Side-chain substitutions in a nanobody against a thioredoxin domain

The target was a thioredoxin domain-containing protein from Rhodosorus marinus.

Target sequence: MYSFVNGVGFESRRGGVAKRERRARFTVVEAVRSLKDADFEESVLKAEKPVLVDFYATWCGPCKLLSPLVDWAGREYKDSLEVYKVNIDEETEYVKMFNISALPHLVLFHNGKDKMHVTGLLKKGELAKQLEEHLQN

Starting nanobody, numbered sequentially along the chain: QVQLVESGGGLVQAGDSLRLSCAASGRTDSLLVMGWFRQAPGKERERVASILLDDGLTDYADSVKGRFTISRDNAKRTLYLQMNTLKPEDTAVYYCAAVDSDQKQYWGQGTQVTVSS

Here is the predicted structure of the unmutated complex.
Amino acid sequence: MYSFVNGVGFESRRGGVAKRERRARFTVVEAVRSLKDADFEESVLKAEKPVLVDFYATWCGPCKLLSPLVDWAGREYKDSLEVYKVNIDEETEYVKMFNISALPHLVLFHNGKDKMHVTGLLKKGELAKQLEEHLQN
Amino acid sequence: QVQLVESGGGLVQAGDSLRLSCAASGRTDSLLVMGWFRQAPGKERERVASILLDDGLTDYADSVKGRFTISRDNAKRTLYLQMNTLKPEDTAVYYCAAVDSDQKQYWGQGTQVTVSS
Repeated sequence: MYSFVNGVGFESRRGGVAKRERRARFTVVEAVRSLKDADFEESVLKAEKPVLVDFYATWCGPCKLLSPLVDWAGREYKDSLEVYKVNIDEETEYVKMFNISALPHLVLFHNGKDKMHVTGLLKKGELAKQLEEHLQN
Repeated sequence: QVQLVESGGGLVQAGDSLRLSCAASGRTDSLLVMGWFRQAPGKERERVASILLDDGLTDYADSVKGRFTISRDNAKRTLYLQMNTLKPEDTAVYYCAAVDSDQKQYWGQGTQVTVSS
């Protein structure tokens, strides 16, 4: 059973909220968006483009270390891939449906199906290779 | 087997700079990523910065962007955190962390950084 810290949503600095926030101004917000169970079917399963989903928890140290790789993928493949993240403590429906039991966990979805699962950290070149094998189709 | 040992912490005044070092020893060739975390009293441990070891991609917590820089010296197997323009809210125990290709996590013992007003 996972321990719990909510890491999704917007953040503000103490005493100096440049706010939220114009949403698209933050690189982190622009690169990878948080996804709720209510939006998963439309944004992921019914999406026309392949979708990479980063299943994470805020208590997962390796998940936090994976973020530069996931952000890179969103930028590198921006024309052929959508990227989202899902906090498994807050959103449980699809975590259960796709048997997400170890973190970090990446899943590539296309045409409503989970095409690729990666558990754990990997090198950028290996992620690129696996993505490109699926994106070429 | 990887061992991580932090150094460079101390007491400084707001606005000062400090450089933390993390010496890695043992079987370091299998490491995929290294990073710095910090934990202030009564708070959860948070990631400060990380660097992917294969190509040097870095990432930072919003609270330290523009002030802190993570880097490494491959020859000495040392990870650094350059901390500029320190603020009292940067006061914490700073931990070096690494993850290898077998997904094993390694943590140092931590080094205290205290920033006085």

All structures, and all judgments of whether binding rose, fell or held, came from computation rather than measurement.

1. The first variant combined M34->F in the nanobody's CDR1, D59->L in CDR2 and Q103->H in CDR3. The starting design, the initial baseline, had no reliable placement on the target, so these residues had no known partners. The variant's affinity was estimated to be lower than that of the baseline. Its placement was also uncertain, leaving no contacts to explain the decline.

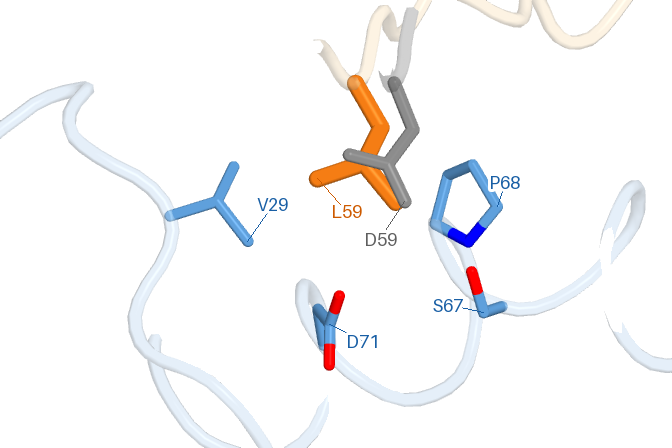
D59->L with target V29, S67, P68 and D71, showing the old side chain in gray, the new in orange and target residues in blue. Here and below, any dashes link polar atoms that lie close in one sampled model; the text goes by what most predictions agree on, which may be fewer bonds.

2. Q103->A alone shortened the CDR3 glutamine, which had no assignable contacts, to a methyl group. Predicted affinity was compromised. The model again failed to settle on a binding mode, so it offered no structural reason.

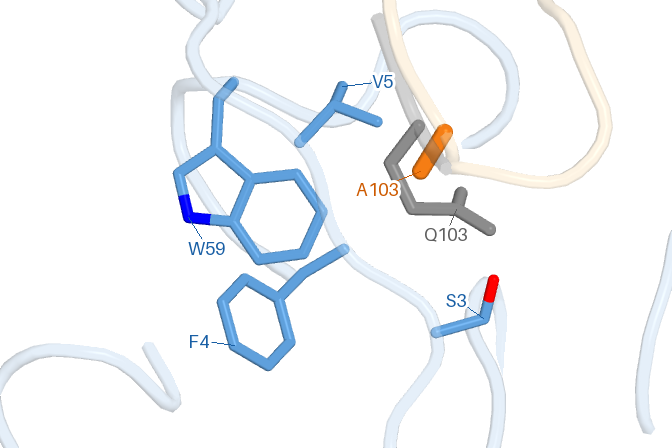
Q103->A with target S3, F4, V5 and W59, the old binder overlaid on the new pose.

3. V33->A in CDR1 was combined with S101->R and Q103->A in CDR3, all at positions without established partners. In the prediction, the set appeared highly beneficial to binding, and it became the baseline. A well-defined complex emerged: A33 lay against target L65 and L66, R101 formed a salt bridge with target E126, and A103 rested on target L121. Small side chains may have allowed a close approach to the leucines while arginine supplied a complementary charge, although this variant could not apportion the credit.

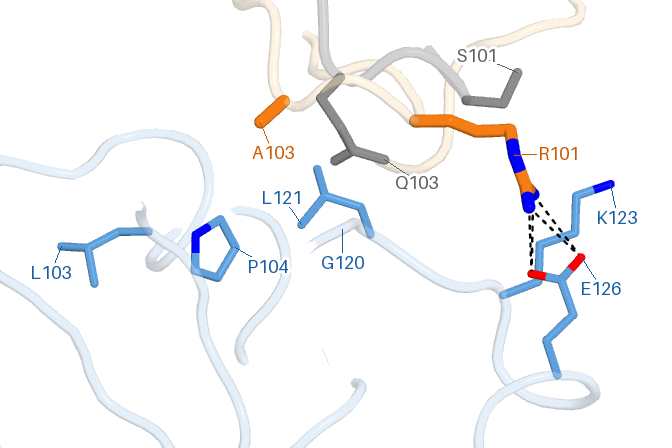
Q103->A and S101->R with target L103, P104, G120, L121, K123 and E126.

4. A98->W placed a large aromatic ring in CDR3, where alanine had only grazed target L65. Relative to the baseline, it was predicted to be severely detrimental to binding. The complex could no longer be modelled reliably. The indole probably had no room at the base of the loop, and may have displaced either the loop or the target helix.

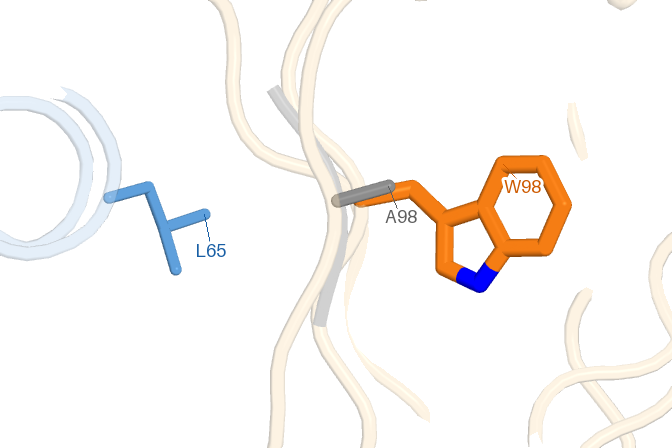
A98->W with target L65.

5. A33->V restored the original CDR1 residue in place of the alanine that contacted target L65 and L66. The variant was predicted to bind far worse than the baseline, and it lacked a dependable pose. This reversal isolated A33 as necessary to the gain in variant 3. Valine is more hydrophobic, but its branched side chain was probably too bulky for so close a fit.

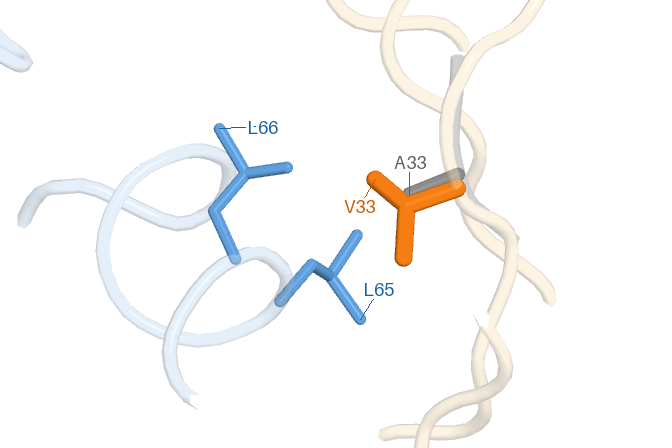
A33->V with target L65 and L66.

6. A103->L enlarged the CDR3 residue that rested on target L121. Affinity was estimated to fall below that of the baseline. The new leucine lay against target P104 and G120 instead. Elsewhere, nanobody L32 lost its contact with target K123, D54 lost a hydrogen bond to the backbone of target K124, and D55 lost its salt bridge to that lysine. The extra bulk may have shifted the nanobody enough to loosen CDR1 and CDR2.

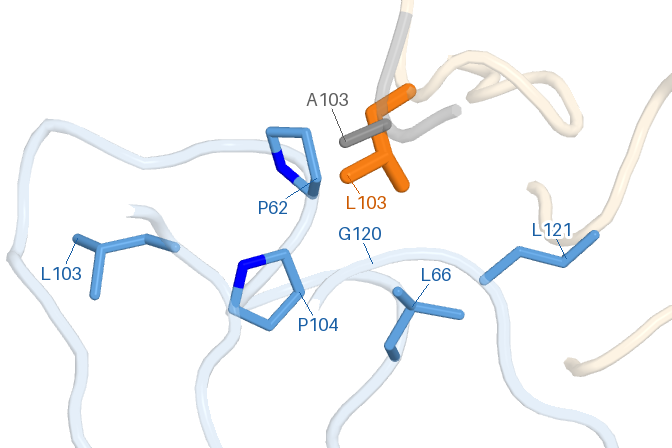
A103->L with target P62, L66, L103, P104, G120 and L121.

7. R101->K kept the positive charge of the CDR3 arginine that paired with target E126. Predicted affinity was reduced. The lysine formed no salt bridge and merely brushed target L121, while nanobody D54 lost its hydrogen bond to the target K124 backbone. Charge alone seemed insufficient, perhaps because reaching the glutamate required arginine's longer side chain and broad guanidinium group.

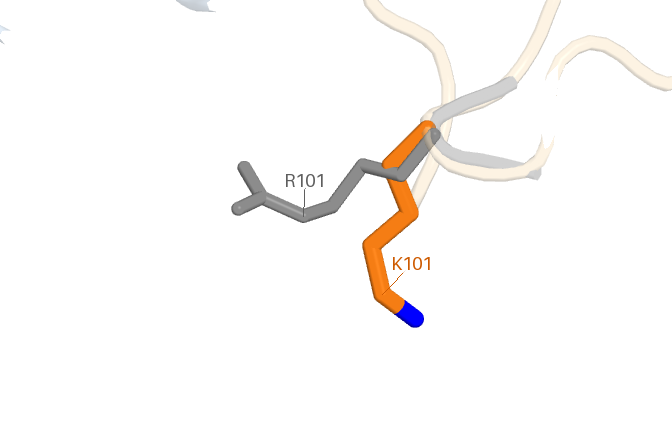
R101->K, the old binder overlaid on the new pose, with no target residue near enough to draw.

8. L52->F introduced an aromatic ring at a CDR2 position nestled against target L66, P68 and L69. The substitution appeared strongly detrimental to modelled binding, and no trustworthy pose remained. Both side chains suit a nonpolar surface, so shape was the likelier problem: a larger, rigid ring may not have fitted where leucine did.

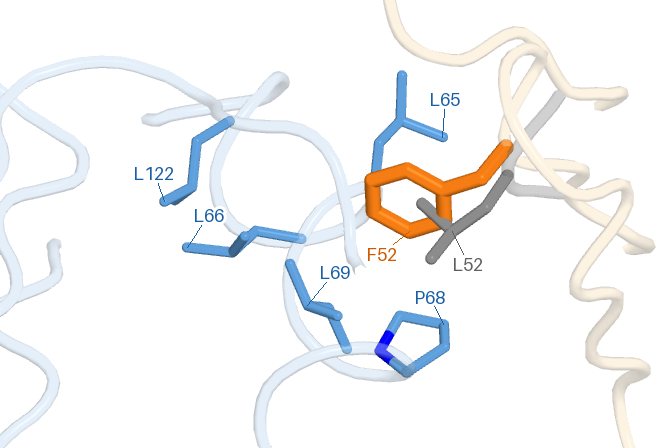
L52->F with target L65, L66, P68, L69 and L122.

9. L32->I in CDR1 was combined with S50->Q and L57->F in CDR2. L32 had contacted target L121, L122 and K123, S50 had touched target L65 and hydrogen-bonded to its backbone, and L57 had leaned on target W72. The set was predicted to be very harmful to binding relative to the baseline. The nanobody's placement became uncertain. A longer residue at position 50 or altered branching at 32 could have spoiled the fit, but no single substitution could be blamed.

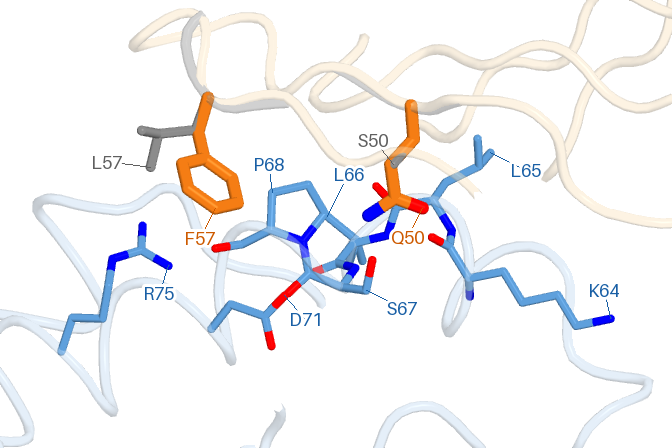
S50->Q and L57->F with target K64, L65, L66, S67, P68, D71 and R75, the variant overlaid on the earlier pose.

10. D55->N neutralized a CDR2 aspartate that lay against target K124 and formed a salt bridge with it. The variant was expected to bind much worse than the baseline, and the model lost its defined binding mode. Because asparagine is almost the same size, the missing negative charge beside target K123 and K124 was the likeliest cause.

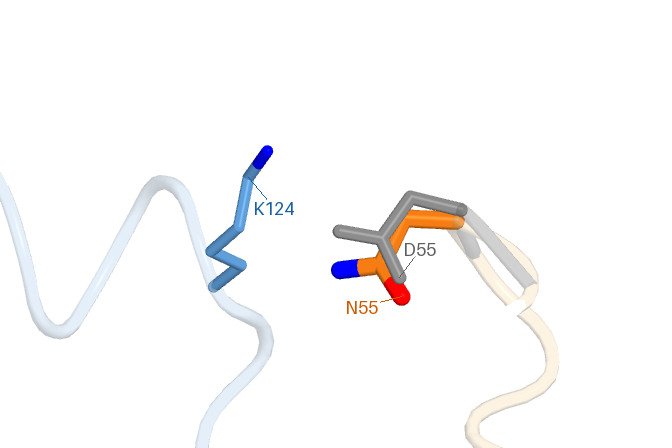
D55->N with target K124.

11. D102->S removed a negative charge from a CDR3 position that had no persistent contact with the target. Affinity was estimated to be close to that of the baseline, which was retained. Serine likewise found no steady partner, consistent with a position outside the interface. Nanobody D54 lost its hydrogen bond to the target K124 backbone, suggesting that this bond mattered little by itself.

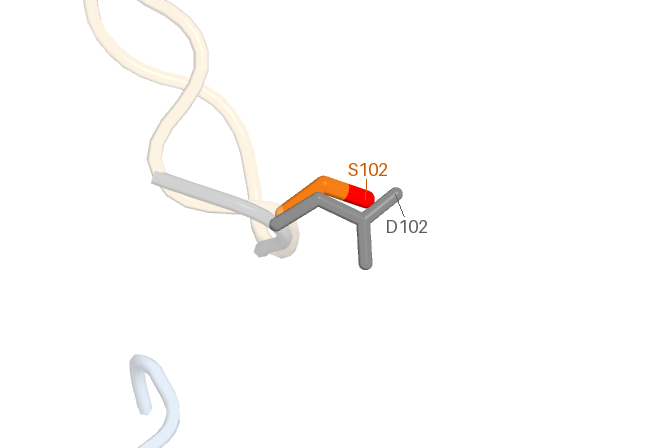
D102->S, with no target residue within drawing range.

12. D55->E and L57->Y in CDR2 were combined with R101->N in CDR3. The old residues had engaged target K124, W72 and E126, respectively. Predicted affinity was compromised. E55 still touched target K124 but hydrogen-bonded to its backbone instead of forming a salt bridge, and Y57 contacted both target W72 and K124. Nanobody D54 exchanged its hydrogen bond to target K124 for a salt bridge with target K123. N101 only skimmed target L121. Losing the pairing with target E126 plausibly contributed, as in variant 7, though the effects were not separated.

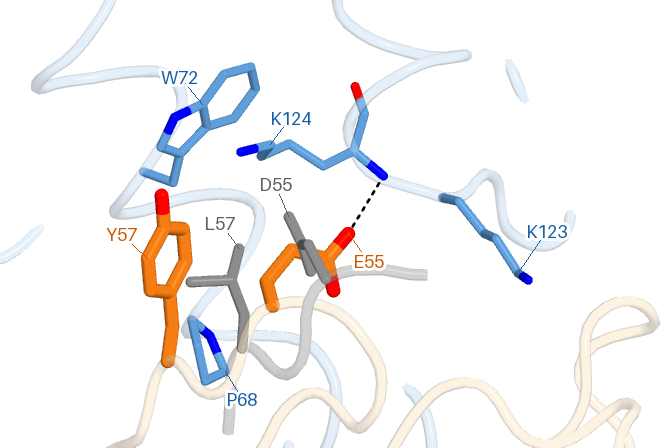
L57->Y and D55->E with target P68, W72, K123 and K124.

13. M34->A in CDR1, S50->W in CDR2 and A103->W in CDR3 were made together. M34 had been in marginal contact with target L65, S50 had hydrogen-bonded to that leucine's backbone, and A103 had touched target L121. In the model, the combination appeared highly detrimental to binding and gave no reliable complex. Either tryptophan could have crowded the interface, and removing the methionine may have left a cavity in the nanobody's own core.

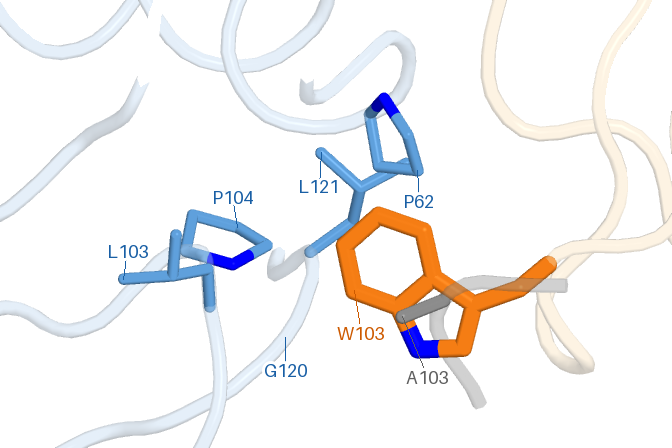
A103->W with target P62, L103, P104, G120 and L121.

14. L32->I and A33->V in CDR1 were joined by D59->V in CDR2. L32 had lain along target L121 to K123, and A33 against target L65 and L66. D59 had hydrogen-bonded to target S67 and touched target P68, close to the like charge of target D71. The set was computed to be markedly unfavorable relative to the baseline, and its pose was unresolved. A33->V had done as much alone, so the result said little about the other substitutions.

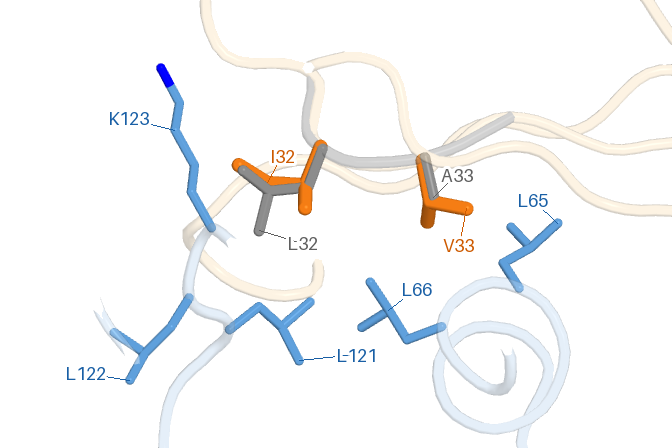
L32->I and A33->V with target L65, L66, L121, L122 and K123, the variant overlaid on the earlier pose.

15. A98->G removed the methyl group of the CDR3 alanine that grazed target L65. The variant was predicted to bind about as well as the baseline and was not carried forward. Glycine kept the slight contact, and nanobody S50 gained one with target P68. Together with variant 4, this suggested that position 98 needed to be small but gained little from the methyl itself.

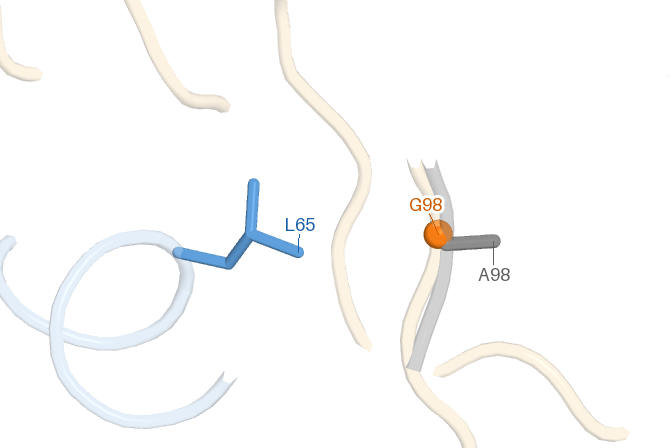
A98->G with target L65.

16. Q105->D put a shorter, acidic residue in CDR3, where glutamine had rested on target G61 and P62. Affinity was estimated to be higher than that of the baseline, and the variant took its place. D105 touched only target P62, so the contacts did not explain the gain. One possibility was that the carboxylate suited the start of the target helix, where backbone amides favor nearby negative charge.

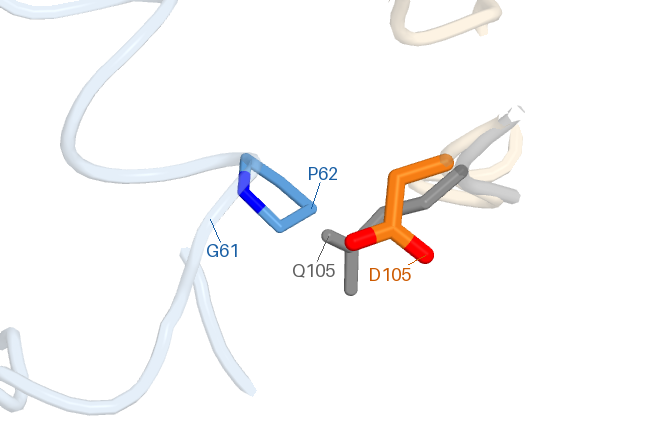
Q105->D with target G61 and P62.

17. V99->A trimmed a CDR3 valine that contacted target P62, L65, L66 and L121. Predicted affinity was greatly improved, and the substitution was kept. A99 retained target P62 and L121, while nanobody A103 moved from target L121 to P62. R101 no longer sat near the like charge of target K123. The smaller residue may have let the loop settle with less crowding and repulsion. Nanobody D55 lost its salt bridge to target K124, so that bridge was dispensable here, even if the charge still helped.

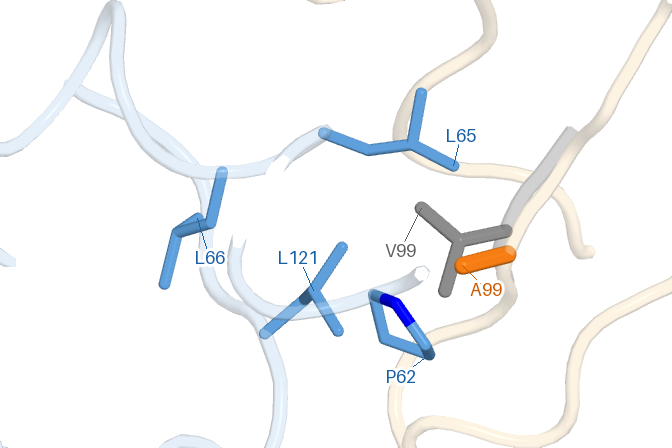
V99->A with target P62, L65, L66 and L121.

Variant 17 was the best design overall. It carried V33->A, V99->A, S101->R, Q103->A and Q105->D, had a confidently modelled interface, and was predicted to bind far better than the starting nanobody.

Final sequence: QVQLVESGGGLVQAGDSLRLSCAASGRTDSLLAMGWFRQAPGKERERVASILLDDGLTDYADSVKGRFTISRDNAKRTLYLQMNTLKPEDTAVYYCAAADRDAKDYWGQGTQVTVSS

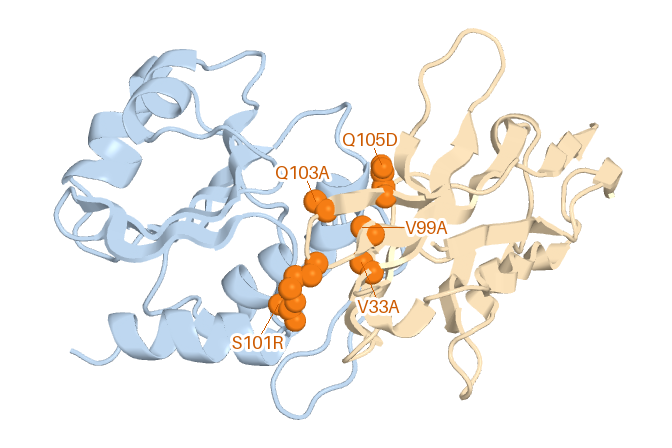
The final complex, with the target in pale blue, the nanobody in pale orange and side chains that differ from the start as orange spheres.

The predictions favored a close fit against the target's helical surface from G61 to W72 and the neighboring L121 to E126 segment. Nanobody A33, S50 and L52 covered target L65, P68 and L69, with L57 on target W72 and L32 along target L121 to K123. Framework F37 and R47, which were never varied, lay against target K64, and both R47 and D59 hydrogen-bonded to target S67. Nanobody A99, A103 and D105 gathered around target P62.

The preferred side chains were mostly small: alanine at nanobody positions 33, 99 and 103, alanine or glycine at 98, and leucine over phenylalanine at 52. Among charged residues, the predictions favored aspartate at 55 beside target K124, aspartate at 105, and arginine at 101, which in the final design paired with target E126 and made a backbone-to-backbone hydrogen bond with target L121. Position 102 tolerated serine. The changes to avoid were added bulk at the tightly fitted positions, even when hydrophobic, and seemingly conservative exchanges that gave up the charge of D55 or the reach of R101.